# Substitutions in a minibinder against cyclic pyranopterin monophosphate synthase

The target is bacterial cyclic pyranopterin monophosphate synthase.

Target sequence: MDSETKSPLSHFDESGNAHMVDVGAKGETNRKAYAAGSISMNPEAYRLVKAGTMAKGDVLGVARIAGLMAAKKVDELIPLAHPLLITSSTIDFELMDESYTVNIFATVGMTGKTGVEMEALTAVSISALTIYDMCKAVDKSMKISDIRLLKKTGGKSGIFIRKD

Starting binder: MRIMGLYLSKDGKVHIVNTYEDLLKYDKDGYVVVEDDKGKPFLVPASQIKEEDFDNADTIDLSDPNVIPLKDYPKLR

The predicted pose of the binder on its target:
């Protein structure tokens, strides 16, 4: 490829190595994504989840690990997702006594050229499914809901913040 | 087998560890998450993880009595 052009590099070449360097005006940035979701349950299941938060290795601890494992496997689960090497991630929980609901929040970060919103959404989703799996003997009617992106930063288009 | 790049500290926090150098930032008394060939997760003491395991984890001994299957991690069920 001749280097004076910017390039009609809207498509990629066979390996991409040399040409990707040439179009690297879009540099790596610190990308972060924040996602949330919820799982609601009956009072008995909720009491067991809440009581377990007082001990190491509780339901929420397992769900956190499962969600973070899943965030590292998005390219294996979502066929068009690119493999990404995330460098930071957290999952936090909020226990809502009045509605017997666990709110789940995931933050994922990396330095790179691609956003990490799918990794954050996947982390929330698999954390919720893990809670479901561990509690299903006590409540067969649990509901996972409101899986959504809250915020995304570090991309060229600026900051996204969900308004509802 | 593969190392999943997650370090579980004794206080229950989880950190991303993409390299052996990342792992060296933490105490040796926590666990690294390892998947077996069926995709099942195990907590392997960080003290048993060697630098070469980040390239090839197949020599990690999942039968070691200090290795904890993730399903056994909660103390109460």
């Amino acid at each position: 490829m001749d280097s004076e052009t910017k390039s009609p590099l809207s498509h990629f070449d066979e390996s991409g190595n040399a040409h990707m360097v040439d179009v690297g005006a879009k540099g790596e940035t610190n990308r972060k994504a924040y996602a949330a979701g919820s799982i609601s349950m009956n009072p008995e299941a909720y009491r067991l989840v809440k009581a377990g938060t007082m001990a190491k290795g509780d339901v929420l601890g397992v769900a956190r690990i499962a969600g973070l494992m899943a965030a590292k496997k998005v390219d294996e689960l979502i066929p068009l997702a690119h493999p990404l090497l995330i460098t930071s991630s957290t999952i936090d929980f909020e226990l809502m006594d009045e509605s017997y609901t666990v709110n789940i929040f995931a933050t994922v970060g990396m330095t790179g050229k691609t956003g990490v919103e799918m990794e954050a959404l996947t982390a929330v989703s698999i954390s919720a499914l893990t809670i479901y799996d561990m509690c299903k003997a006590v409540d067969k009617s649990m509901k996972i809901s409101d899986i959504r992106l809250l915020k995304k930063t570090g991309g060229k288009s600026g900051i996204f913040i969900r308004k509802d | 087998m593969r190392i999943m790049g997650l370090y579980l500290s004794k206080d229950g926090k989880v950190h991303i560890v993409n390299t052996y150098e990342d792992l060296l930032k933490y105490d040796k008394d926590g666990y690294v998450v390892v998947e077996d060939d069926k995709g099942k997760p195990f907590l392997v003491p960080a003290s048993q993880i060697k630098e070469e395991d980040f390239d090839n984890a197949d020599t990690i001994d999942l039968s070691d009595p200090n290795v904890i299957p993730l399903k056994d991690y909660p103390k109460l069920r």

All structures and binding outcomes here are computed predictions, untested by experiment.

## Trial 1: L6F

Binder L6, in the first strand, rests against target L68, M69 and K72. Does L6F help or hurt?

Prediction: It hurts badly. The ring touches the same residues, but neighboring contacts rearrange, perhaps to accommodate its bulk. The starting binder remains the parent sequence, the best design so far.

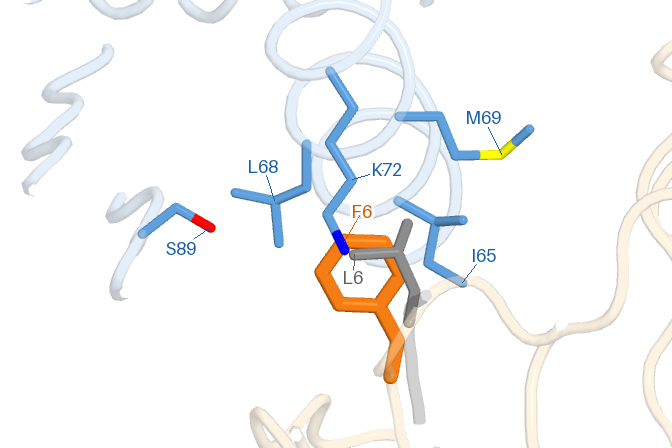
L6F (old side chain gray, new orange) with target L68, M69 and K72 (blue). Each close-up shows one of several predicted models, with close polar atoms joined by dashes; the text follows the consensus of the predictions, so the two can differ.

## Trial 2: R77I

R77, the binder's last residue, has no consistent target contact. Does R77I give better affinity than the parent sequence has?

Prediction: Yes, better modelled affinity, and R77I is carried forward. Isoleucine finds no stable partner here either. Binder L70 gains contact with target V62, but the cause of the improvement is unclear.

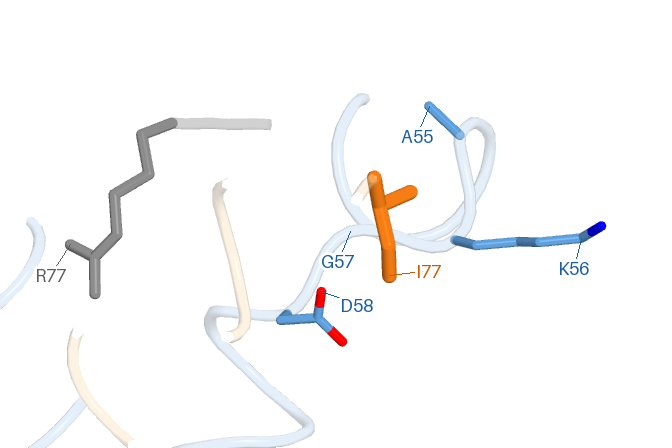
R77I near target K56 and G57, with the old binder overlaid on the new pose.

## Trial 3: N18E

Binder loop residue N18 touches target L85 and hydrogen-bonds to target K72 and the I86 backbone. Could you tell me whether N18E tends to improve or spoil binding?

Prediction: It is expected to spoil it severely. Glutamate forms a salt bridge with target K72, which apparently cannot make up for losing the backbone bond and much of binder I16's packing.

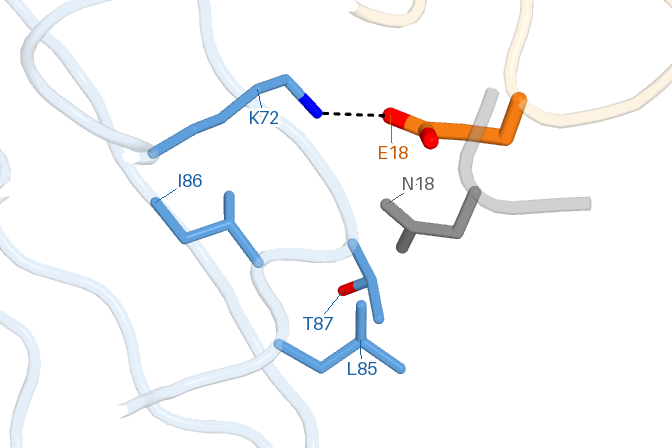
N18E with target K72, L85 and I86.

## Trial 4: L8N

Binder L8, in the first strand, only grazes target I65. True or false: L8N would boost affinity.

Prediction: True, computed affinity rises sharply, and L8N joins R77I in the parent sequence. Asparagine makes no lasting target contact, but binder R2, I3 and M4 gain backbone-mediated hydrogen bonds with target K72, while binder L6 loses packing. The benefit may come indirectly, from the strand settling differently.

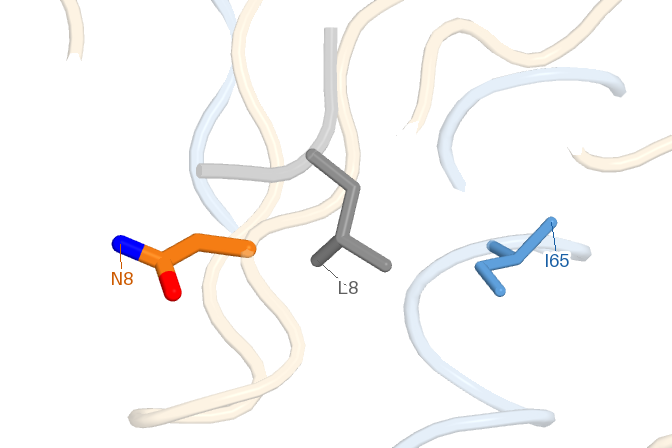
L8N with target I65.

## Trial 5: Y73R

Binder Y73, in the terminal loop, now lies against target K56 and G57. Does Y73R help or hurt?

Prediction: It hurts. Arginine touches target D58 and V62 instead. Binder P74 loses its packing and binder K75 its backbone hydrogen bond, suggesting that tyrosine helps position the loop.

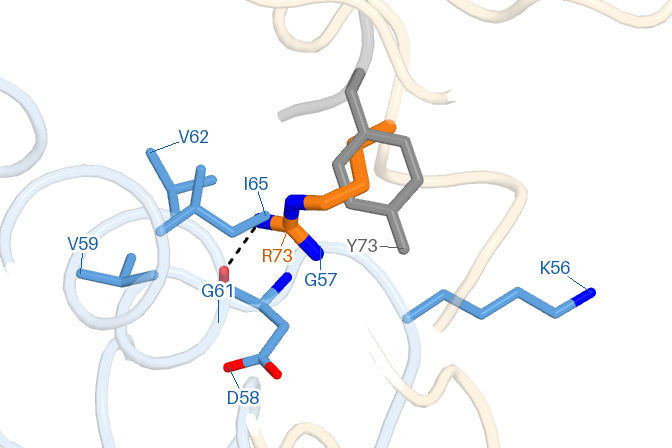
Y73R with target K56, G57, D58 and V62.

## Trial 6: Y73H

Y73H puts a smaller ring where binder Y73 meets target K56 and G57. Does it give better affinity than the parent sequence has?

Prediction: No, poorer predicted affinity. Histidine contacts target M134, while binder Y7, G12 and P74 lose contacts. Aromatic character alone seems insufficient.

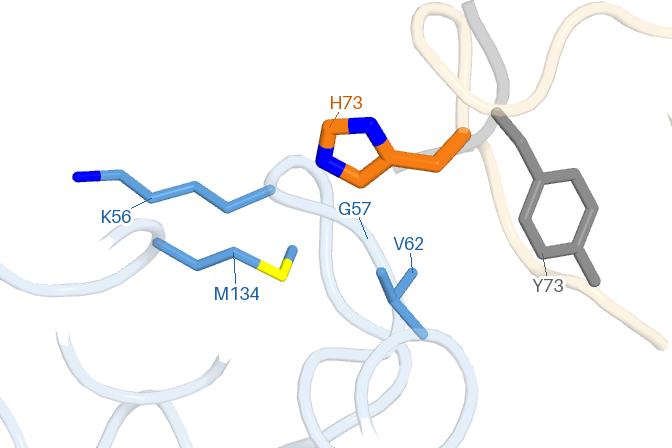
Y73H with target K56, G57 and M134.

## Trial 7: M4W

Binder M4, in the first strand, nestles against target M69, K72 and K73, its backbone hydrogen-bonded to K72. Would M4W tend to improve or spoil binding?

Prediction: Modelled binding suffers greatly. Tryptophan keeps those contacts, but binder R2 and I3 lose their hydrogen bonds to target K72, possibly because the rigid ring displaces the strand's start.

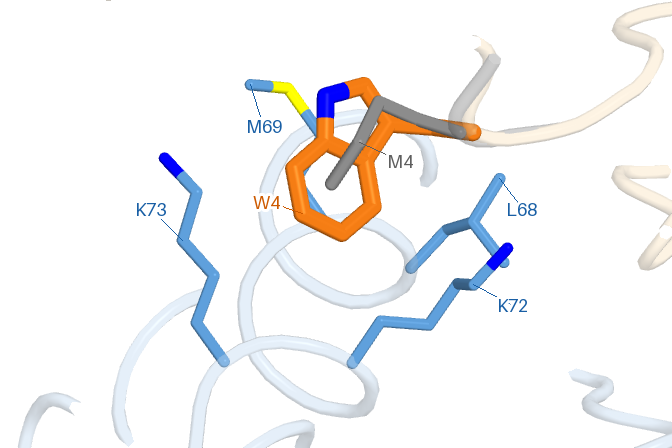
M4W with target M69, K72 and K73.

## Trial 8: Y7F

Binder Y7, in the first strand, sits against target G61 and I65. True or false: Y7F would boost affinity.

Prediction: False; predicted affinity stays about level, and the substitution is not kept. Phenylalanine preserves both contacts, so the hydroxyl looks dispensable, although binder K75 loses its backbone bond to target G57.

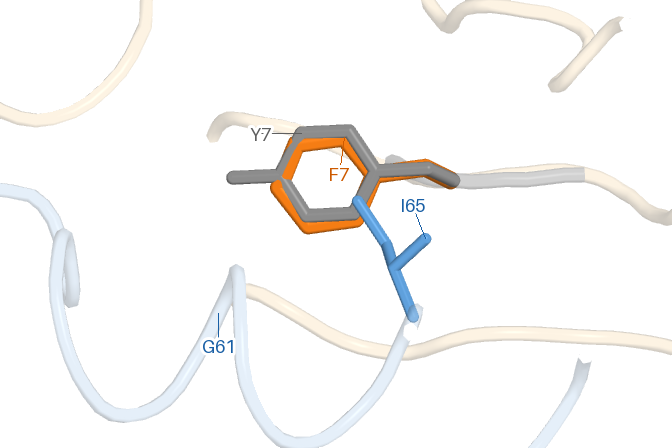
Y7F with target G61 and I65.

## Trial 9: D11E

Binder loop residue D11 just brushes target R64. Does D11E help or hurt?

Prediction: Neither, so D11 stays. Glutamate has no persistent target contact, and lengthening a peripheral side chain without altering its charge probably matters little.

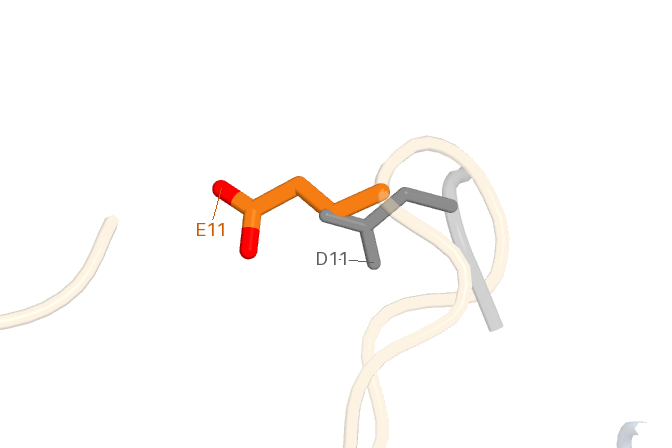
D11E, with no target residue near enough to draw.

## Trial 10: I3K

Binder I3, in the first strand, hydrogen-bonds through its backbone to target K72. Does I3K give better affinity than the parent sequence has?

Prediction: No, far poorer computed affinity. Lysine forms a salt bridge with target E76, but binder positions 2 and 3 lose their hydrogen bonds to target K72. Isoleucine's preference for strands may help hold this backbone in place.

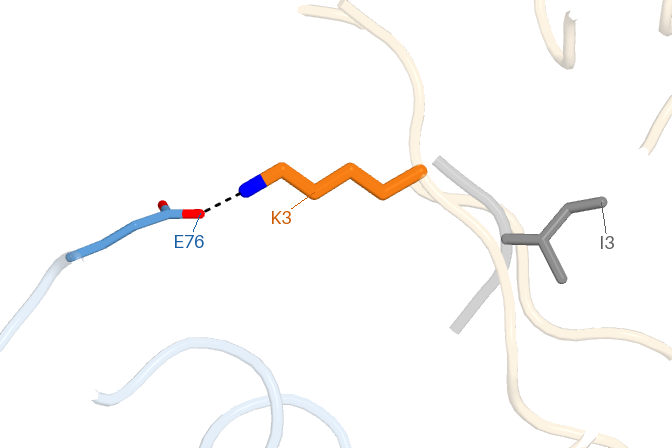
I3K near target E76, with the old binder overlaid on the new pose.

## Trial 11: Y73I

Y73I puts a branched hydrophobic side chain where the binder's tyrosine touches target K56 and G57. Is it likely to improve or spoil binding?

Prediction: It is expected to spoil it. Isoleucine only skims target G57, D58 and V62, and binder P74 loses its packing. The loop again appears to depend on tyrosine's shape.

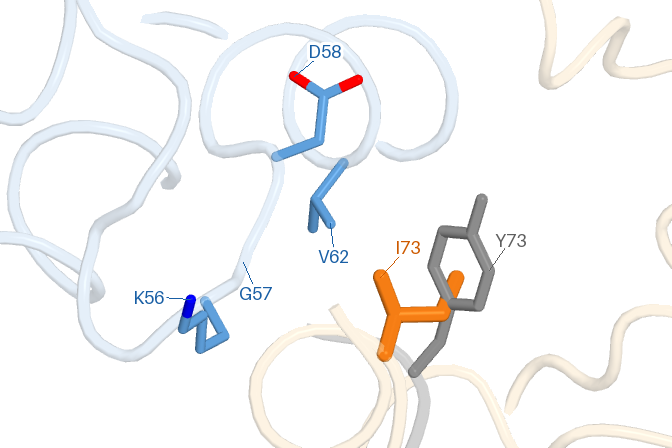
Y73I with target K56, G57, D58 and V62.

## Trial 12: N18M

In the current parent sequence, binder N18 touches target L85 and hydrogen-bonds to the target's I86 backbone. True or false: N18M would boost affinity.

Prediction: False; modelled affinity falls steeply. Methionine still touches target L85 but, like glutamate, loses the backbone bond, which points to a need for asparagine's short amide.

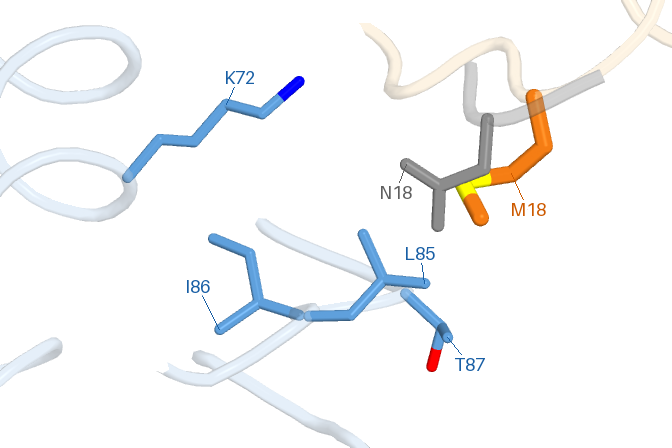
N18M with target K72, L85 and I86.

## Trial 13: E35K

Binder E35, in the third strand, forms a salt bridge with target K73. Does E35K help or hurt?

Prediction: It hurts greatly. Lysine places a positive charge beside target K73, probably turning attraction into repulsion. The salt bridge between binder R2 and target E76 also disappears.

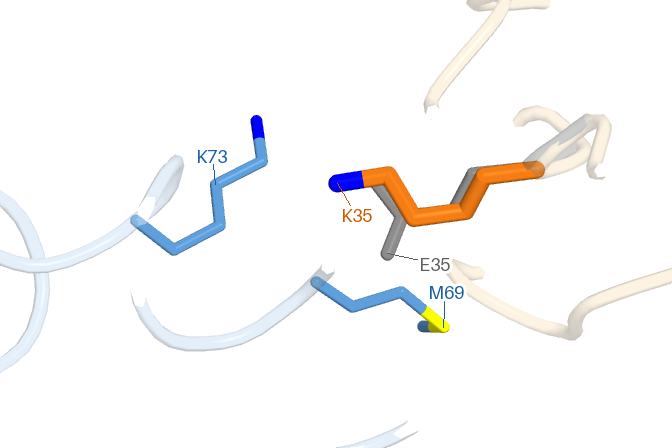
E35K with target M69 and K73.

## Trial 14: I3E

I3E introduces a negative charge at binder I3, whose backbone bonds to target K72. Does it give better affinity than the parent sequence has?

Prediction: No, much poorer predicted affinity. The binder shifts, glutamate scarcely reaches target K72, and binder R2 loses its hydrogen bond and salt bridge. Both charges fare badly, suggesting that losing isoleucine is the shared problem.

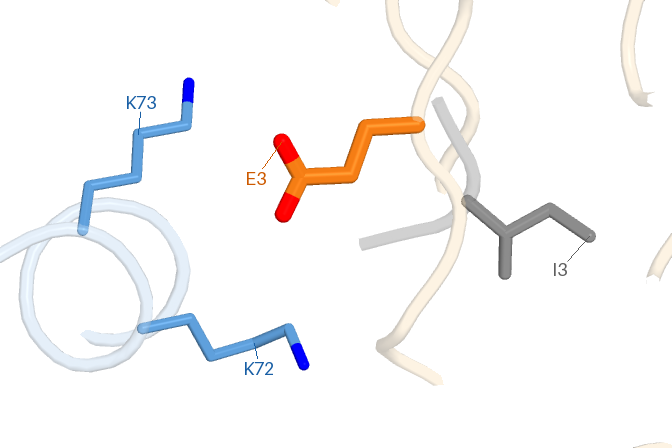
I3E near target K72 and K73, with the old binder overlaid on the new pose.

## Trial 15: E35Y

E35Y replaces binder E35, the charge partner of target K73, with a neutral aromatic residue. Could you say whether it tends to improve or spoil binding?

Prediction: It is expected to spoil it severely. The binder cannot be placed reliably on the target, so its contacts are unknown. As with lysine, losing the salt bridge is a plausible cause.

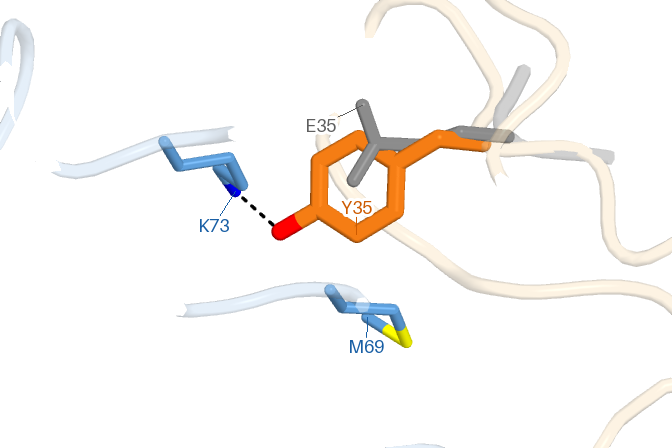
E35Y with target M69 and K73.

## What does this target want from a binder?

The best design carries L8N and R77I, and its predicted binding is far better than the starting binder's.

Final binder: MRIMGLYNSKDGKVHIVNTYEDLLKYDKDGYVVVEDDKGKPFLVPASQIKEEDFDNADTIDLSDPNVIPLKDYPKLI

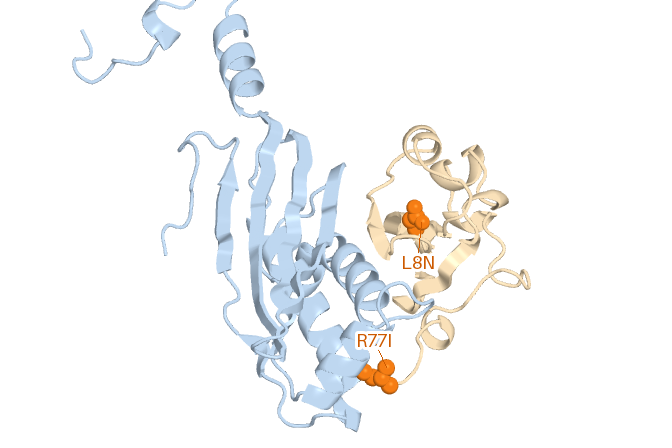
The final complex, with the target pale blue, the binder pale orange and the substituted side chains as orange spheres.

The predictions favor hydrophobic packing by binder M4, Y7, V14, I16 and V33 along the target helix bearing I65, L68 and M69. Position 7 accepts either tyrosine or phenylalanine, while position 8 does better with asparagine than leucine.

Around this patch, they favor specific polar pairings: binder R2 with target E76, binder E35 with target K73, and binder N18 with the target's I86 backbone. Binder positions 2 to 4 hydrogen-bond with target K72, apparently helped by isoleucine at 3.

In the terminal loop, the favored arrangement sets binder Y73 against target K56 and G57, and binder P74 against target V62 and M134. In the final model, binder I77 also reaches target L48, V59 and C135, a patch suited to a hydrophobic side chain.

The predictions argue against bulky rings at binder positions 4 and 6, a charge at 3, and replacing N18, E35 or Y73. Even a new salt bridge fares poorly when it comes at the cost of existing backbone hydrogen bonds and packing.